Biochemist: The target is a cupin from Mycolicibacterium, with this sequence: MPEVPPDPARTLFTDNPAIVDPHVTSIESFSRDADRLLVNFTAGTPDCFGVHPVTYETPDAVTVELRGGTPPESVGRMCIALAVHGTAEVALQAPLGSRQVLAVQ

The starting minibinder is: GEELLKFAKLVAKYFEDKGAELAKVNVDEDGNEAYLVRVGDGYIQLEQEGDKFKFYVAKDDEELEVEADSLEEAVKKFEENRDKIEKILQ

Computed backbone of the complex, before any changes:
Amino acid sequence: MPEVPPDPARTLFTDNPAIVDPHVTSIESFSRDADRLLVNFTAGTPDCFGVHPVTYETPDAVTVELRGGTPPESVGRMCIALAVHGTAEVALQAPLGSRQVLAVQ
Amino acid sequence: GEELLKFAKLVAKYFEDKGAELAKVNVDEDGNEAYLVRVGDGYIQLEQEGDKFKFYVAKDDEELEVEADSLEEAVKKFEENRDKIEKILQ
């Protein structure tokens, strides 16, 4: 997946480990912000769609599993199908450095 | 390709009793491949670059990285390190 500059116009999603019915969500690109990692994706609005990035780190790579799902407070809510360009910071155990960024499919 | 997937399936089968889950990691344009086997809160990432195989086992603060020059060697080294791998993933 391509690396792109950070885009402040993307909608920021905060990590939500409590999402219901989690599923693997496609990552379109990633961005570096110093030694931090951001993943970029298309999703519903944050009121109706949550994300939970999970990482698997090796010395040479960071593999990101972007889990998408429904925030618990939104279960049963009527949601309009709107697409937003989202971004989320991925928590890392070590600085990103020169490691390759991979995605679970 | 087929060789790395065979290895990943053997590893996932070995930890089937612990609920191992096999996931594919994206294939890049250079033909590098990876698979991920999740085992509880731990994981094994399996990689192939050209003819070289690598697997990395991690849980919490414990880790093991092993390289091999063939599928046969990778499987042999996995078997040789089996007790350590099991201890890491406990």

Structural biologist: Every structure and outcome here comes from computation, with nothing measured at the bench.

Biochemist: The first design combines L36Q, R38N and Y56F in the binder. What happens?

Structural biologist: It is a far poorer predicted binder. Originally, binder Leu36 and Arg38 rest against target Tyr56, Arg38 forms a salt bridge with target Glu65, and the binder's own Tyr56 lies against target Thr58 and Pro59. The mutant cannot be placed reliably on the target, and no single mutation can be blamed. The starting design remains the current lead.

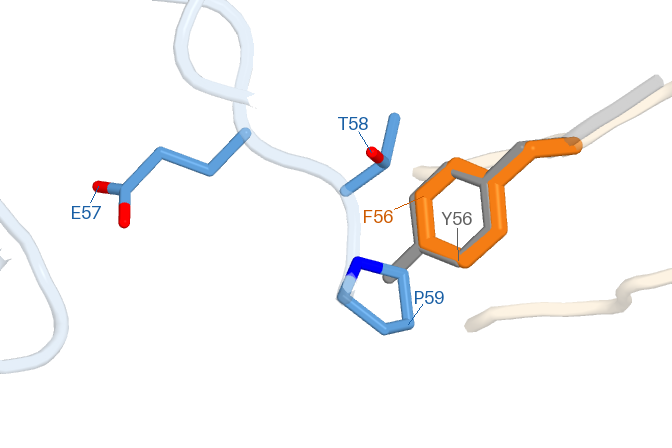
Binder Y56F near target Glu57, Thr58 and Pro59, with the old side chain gray, the new one orange and target residues blue. In every panel, a dashed line is a polar contact in that particular model; the text follows the consensus of the predictions, so the two can differ.

Biochemist: What about Y43H alone?

Structural biologist: Computed binding goes down sharply. Binder Tyr43, on strand 3, contacts target Tyr56 and hydrogen-bonds to the backbone of target Glu57. With histidine, no dependable complex emerges. Its smaller, more polar ring may cover the target tyrosine less well.

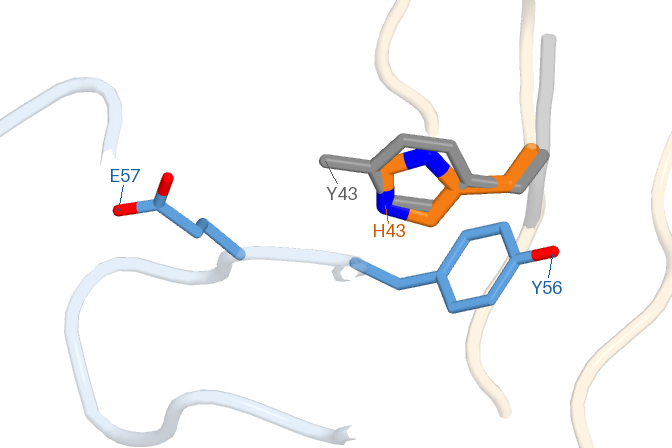
Binder Y43H beside target Tyr56 and Glu57.

Biochemist: And reversing a charge with R38E?

Structural biologist: That is expected to be a weaker binder. On binder strand 2, Glu38 still touches target Tyr56 and adds a hydrogen bond to it. However, the salt bridge to target Glu65 gives way to two neighboring negative charges, which probably outweighs the new bond.

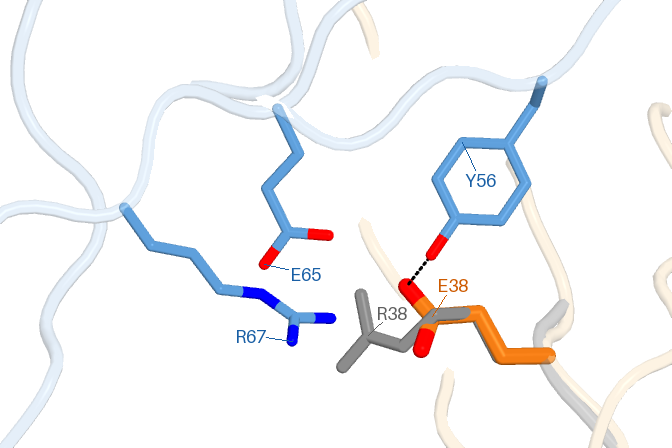
Binder R38E with target Tyr56, Glu65 and Arg67.

Biochemist: How does Y43F fare?

Structural biologist: It is a better predicted binder and becomes the current lead. Phenylalanine keeps the contact with target Tyr56 while giving up the hydrogen bond to the target's Glu57 backbone. Taken with the histidine result, this suggests that a nonpolar aromatic ring matters here and the hydroxyl is dispensable.

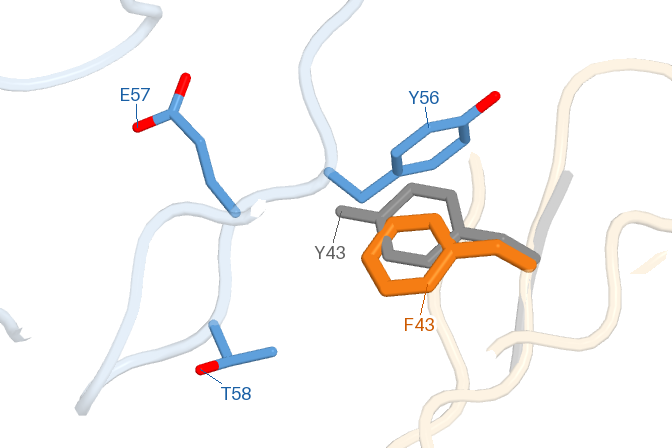
Binder Y43F near target Tyr56, Glu57 and Thr58.

Biochemist: With Phe43 in the binder, what does N26E do?

Structural biologist: Computed binding goes up, and the mutation is kept. Binder Asn26, in the loop after strand 1, pairs backbone to backbone with target Ala103 and touches target Gln105. Glutamate preserves both and also reaches target Leu102 and Met1, hydrogen-bonding to the Met1 backbone. Its extra length plausibly helps. Nearby, binder Asp28 picks up target Leu102 and binder Glu29 engages target Gln100, although binder Gln45 loses its hydrogen bond to target Thr63.

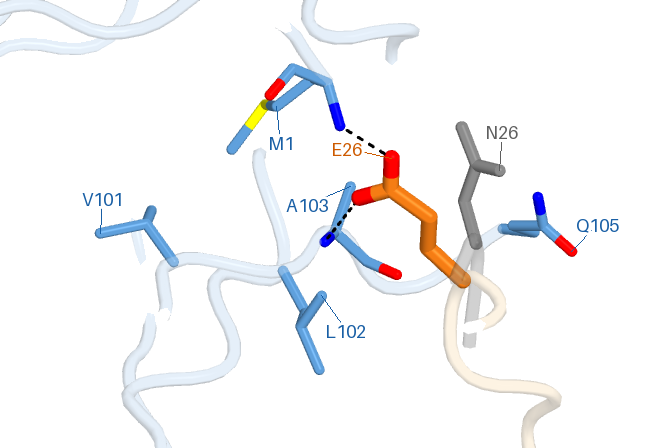
Binder N26E among target Met1, Leu102, Ala103 and Gln105.

Biochemist: What comes of adding A23K, Q45H and E73D together?

Structural biologist: This design is expected to be a stronger binder, so all three enter the current lead. On binder strand 1, Ala23 only grazes target Val104, whereas lysine lies along target Tyr56, Glu65 and Val104. It forms a salt bridge with that glutamate, despite sitting near the positive target Arg67. Binder His45 touches target Thr58 as glutamine does, and binder position 73, on helix 2, has no lasting contact either way. Binder Leu36 also gains target Thr63, and binder Arg38 hydrogen-bonds to target Tyr56. The lysine's contacts change most, but its contribution isn't isolated.

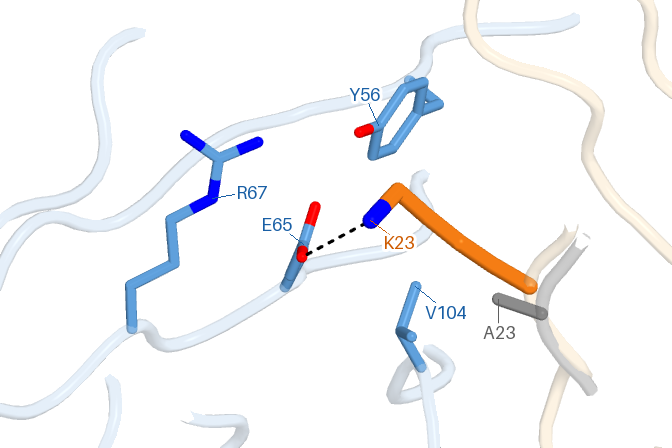
Binder A23K with target Tyr56, Glu65, Arg67 and Val104.

Biochemist: How does D28L compare with that?

Structural biologist: It is a poorer predicted binder. Aspartate and leucine both touch target Leu102 from the binder loop, so the contacts don't explain the drop. Aspartate may simply suit the loop's shape or exposure to water better.

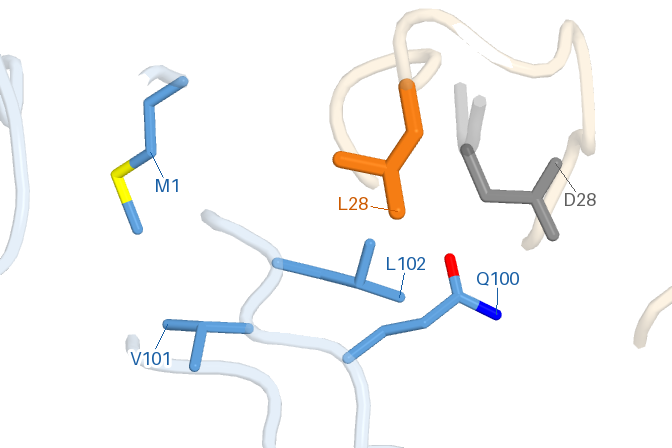
Binder D28L near target Met1, Gln100, Val101 and Leu102.

Biochemist: And D28E with H45L and E65I?

Structural biologist: Computed binding goes down a long way. Binder residue 28 leaves target Leu102 and hydrogen-bonds to the target's Met1 backbone. Binder Leu45 only skims target Thr58, which binder Phe43 now contacts, and binder residue 65 loses its faint touch on target Pro59. Meanwhile, binder Glu26 loses target Leu102 and one hydrogen bond to target Ala103, and binder Leu36 loses target Thr63. A disturbed loop could contribute, though the three effects can't be separated.

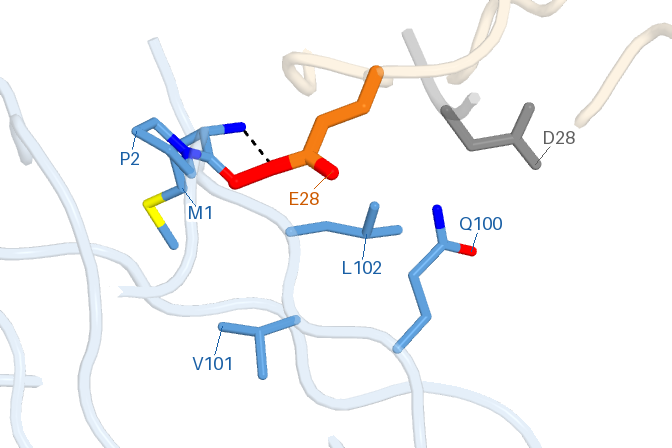
Binder D28E with target Met1, Pro2, Gln100 and Leu102.

Biochemist: What does K24Q do?

Structural biologist: Computed binding stays about the same, and the current lead keeps its lysine. Either residue on binder strand 1 makes a main-chain hydrogen bond with the backbone of target Gln105. That bond uses no side-chain atoms, which probably explains the tolerance.

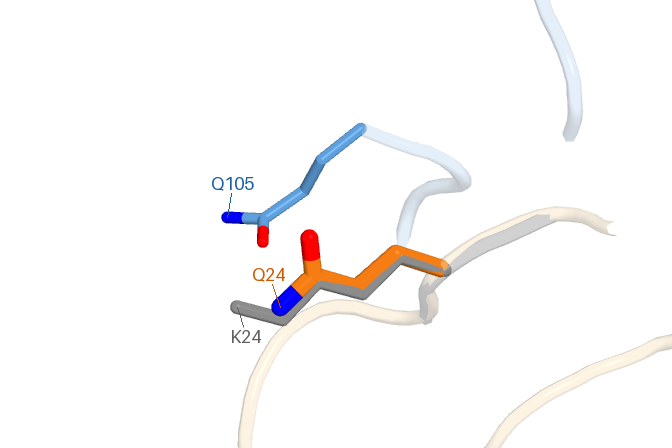
Binder K24Q beside target Gln105.

Biochemist: Suppose the binder takes K23Y, E26Y and Y56M.

Structural biologist: It is then expected to be a much weaker binder. The mutations replace binder Lys23, with its salt bridge to target Glu65, binder Glu26, with its hydrogen bonds to target Met1 and Ala103, and the binder ring covering target Thr58 and Pro59. The resulting complex is too uncertain to show what the new residues do, or which mutation costs most.

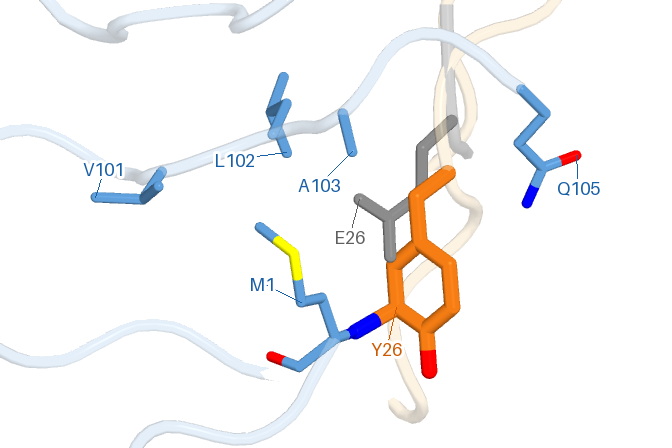
Binder E26Y near target Met1, Leu102, Ala103 and Gln105.

Biochemist: What about E21L?

Structural biologist: It is about as good a predicted binder as the current lead, which stays. Binder Glu21, on strand 1, only brushes target Arg67, and leucine makes no persistent contact. The opposite charges apparently contribute little at this fringe.

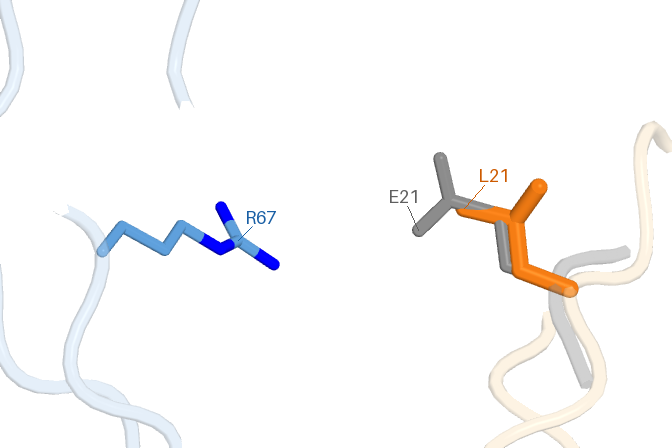
Binder E21L near target Arg67.

Biochemist: How do K24R, D28N and H45Y do together?

Structural biologist: Computed binding is essentially unchanged, and none is carried forward. Binder Arg24 retains the backbone pairing with target Gln105 and adds another hydrogen bond to it. Binder Asn28 still meets target Leu102, and binder Tyr45 still meets target Thr58, while binder Leu36 loses target Thr63. The mutations may each be neutral, or their effects may cancel.

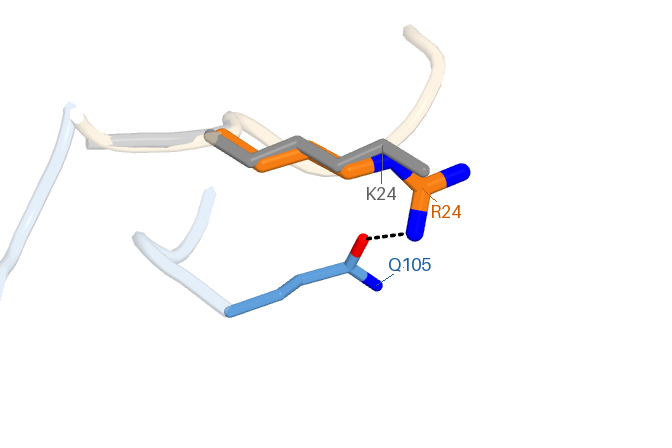
Binder K24R beside target Gln105.

Biochemist: And H45F by itself?

Structural biologist: It is expected to bind about equally well, so histidine stays. Either ring on binder strand 3 sits against target Thr58. Binder Phe43 gains that threonine too, while binder Lys23 loses target Tyr56 and binder Leu36 loses target Thr63. Histidine's ring nitrogens seem unnecessary here.

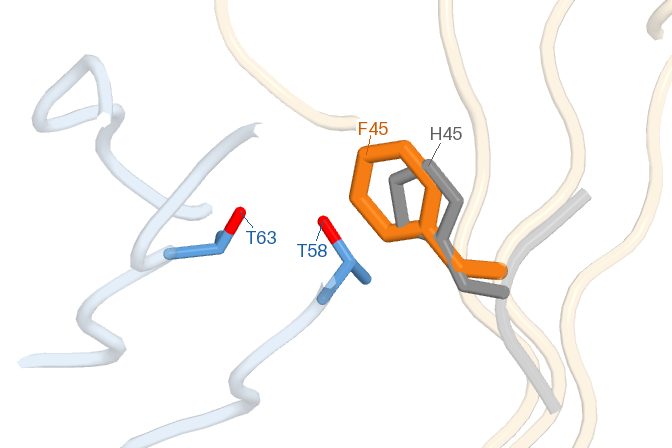
Binder H45F with target Thr58 and Thr63.

Biochemist: What happens with E26N, which restores the starting residue?

Structural biologist: That gives a poorer predicted binder. Asparagine holds on to target Ala103 and Gln105 but no longer reaches target Met1 or Leu102. Glutamate is thus preferred in two different backgrounds, which supports a role for its length, its charge or both.

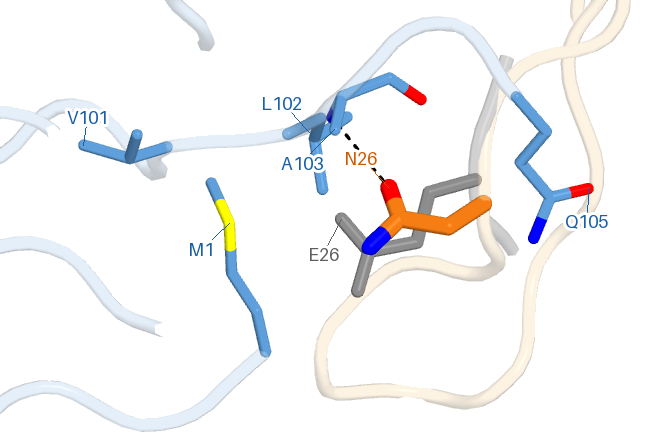
Binder E26N among target Met1, Leu102, Ala103 and Gln105.

Biochemist: How does E21D turn out?

Structural biologist: Computed binding holds roughly level, and the current lead is unchanged. The shorter aspartate keeps the negative charge but loses binder Glu21's slight contact with target Arg67. As with leucine, that contact appears to count for little.

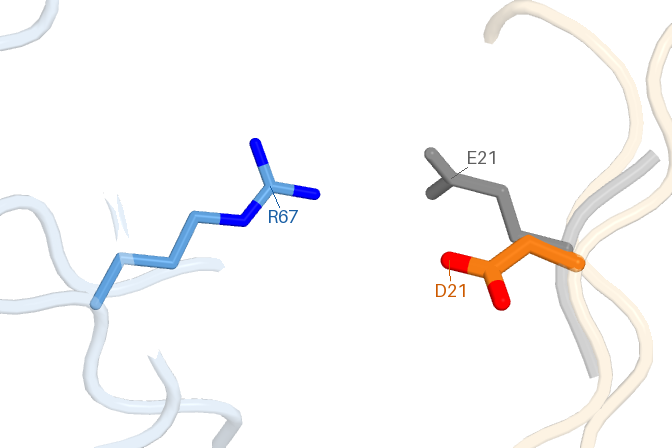
Binder E21D near target Arg67.

Biochemist: And if E26N comes with K6R and K23P?

Structural biologist: Computed binding goes down steeply. Binder Pro23 keeps only a glancing contact with target Val104, giving up target Tyr56 and Glu65. Binder Asn26 retains just the backbone pairing with target Ala103 and contact with target Gln105. Binder position 6, on helix 1, stays out of the interface. Binder Val25 and Leu36 both lose target Thr63, and binder Asp28 loses target Leu102. Binder Arg38 regains its salt bridge to target Glu65, but the binder's own Glu65 approaches the similarly charged target Asp60. Proline lacks a backbone NH and often distorts strands, so it may compound the cost of E26N.

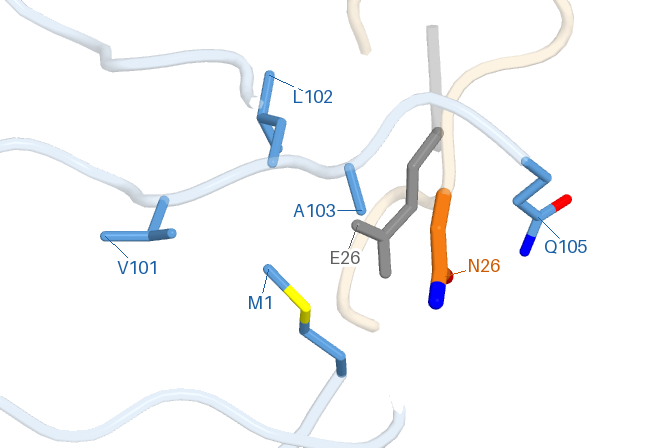
Binder E26N near target Met1, Leu102, Ala103 and Gln105.

Biochemist: What do Y14H, K23L and L46V give?

Structural biologist: They give a comparable predicted binder, and none is kept. Binder Leu23 still lies against target Tyr56 and Val104, losing both the salt bridge to target Glu65 and the like-charge pairing with target Arg67. Those changes may offset each other, leaving nonpolar contact as the main job here. Binder positions 14 and 46 make no sustained target contact before or after, though indirect effects are possible.

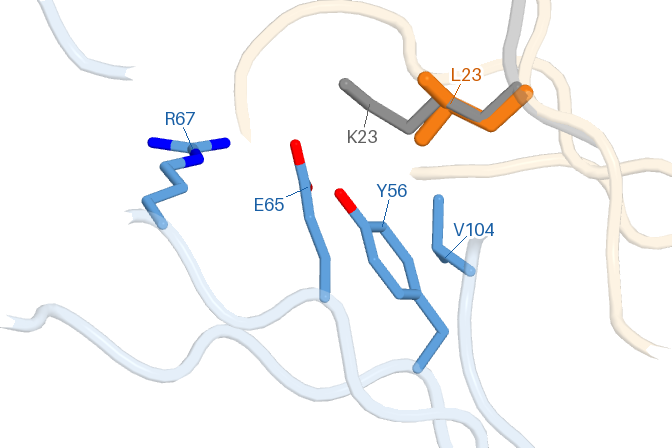
Binder K23L with target Tyr56, Glu65, Arg67 and Val104.

Biochemist: Which design is best overall?

Structural biologist: The one carrying A23K, N26E, Y43F, Q45H and E73D. It is a far better predicted binder than the start, with a confidently modelled interface. Its sequence is: GEELLKFAKLVAKYFEDKGAELKKVEVDEDGNEAYLVRVGDGFIHLEQEGDKFKFYVAKDDEELEVEADSLEDAVKKFEENRDKIEKILQ

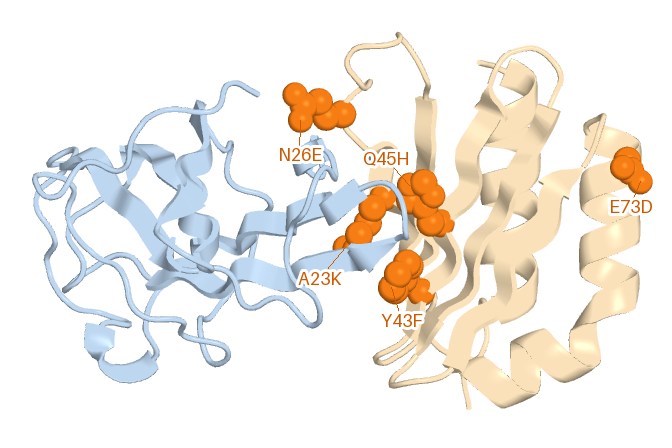
The whole final complex, with the target pale blue, the binder pale orange and side chains that differ from the start as orange spheres.

Biochemist: So what does this target want from a binder?

Structural biologist: The predictions favor backbone pairing from binder positions 24 and 26 to target Gln105 and Ala103, with glutamate at 26 reaching target Met1 and Leu102. They favor surrounding target Tyr56 with binder Phe43, Leu36, Arg38 and a side chain with aliphatic reach at 23, such as lysine or leucine. Binder position 45 accepts several aromatic rings against target Thr58, and binder position 28 seems to suit a short polar residue. The best design also keeps binder Val25 on target Thr63 and Leu102, binder Tyr56 over target Thr58 and Pro59, and binder Lys54 paired with target Asp60, though none is tested alone. Binder positions 21 and 24 look tolerant.

The predictions disfavor histidine at binder position 43, glutamate at 38, asparagine at 26 and leucine at 28. Proline at 23 and replacements of binder Leu36 or Tyr56 also look risky, but that evidence comes only from combined mutations.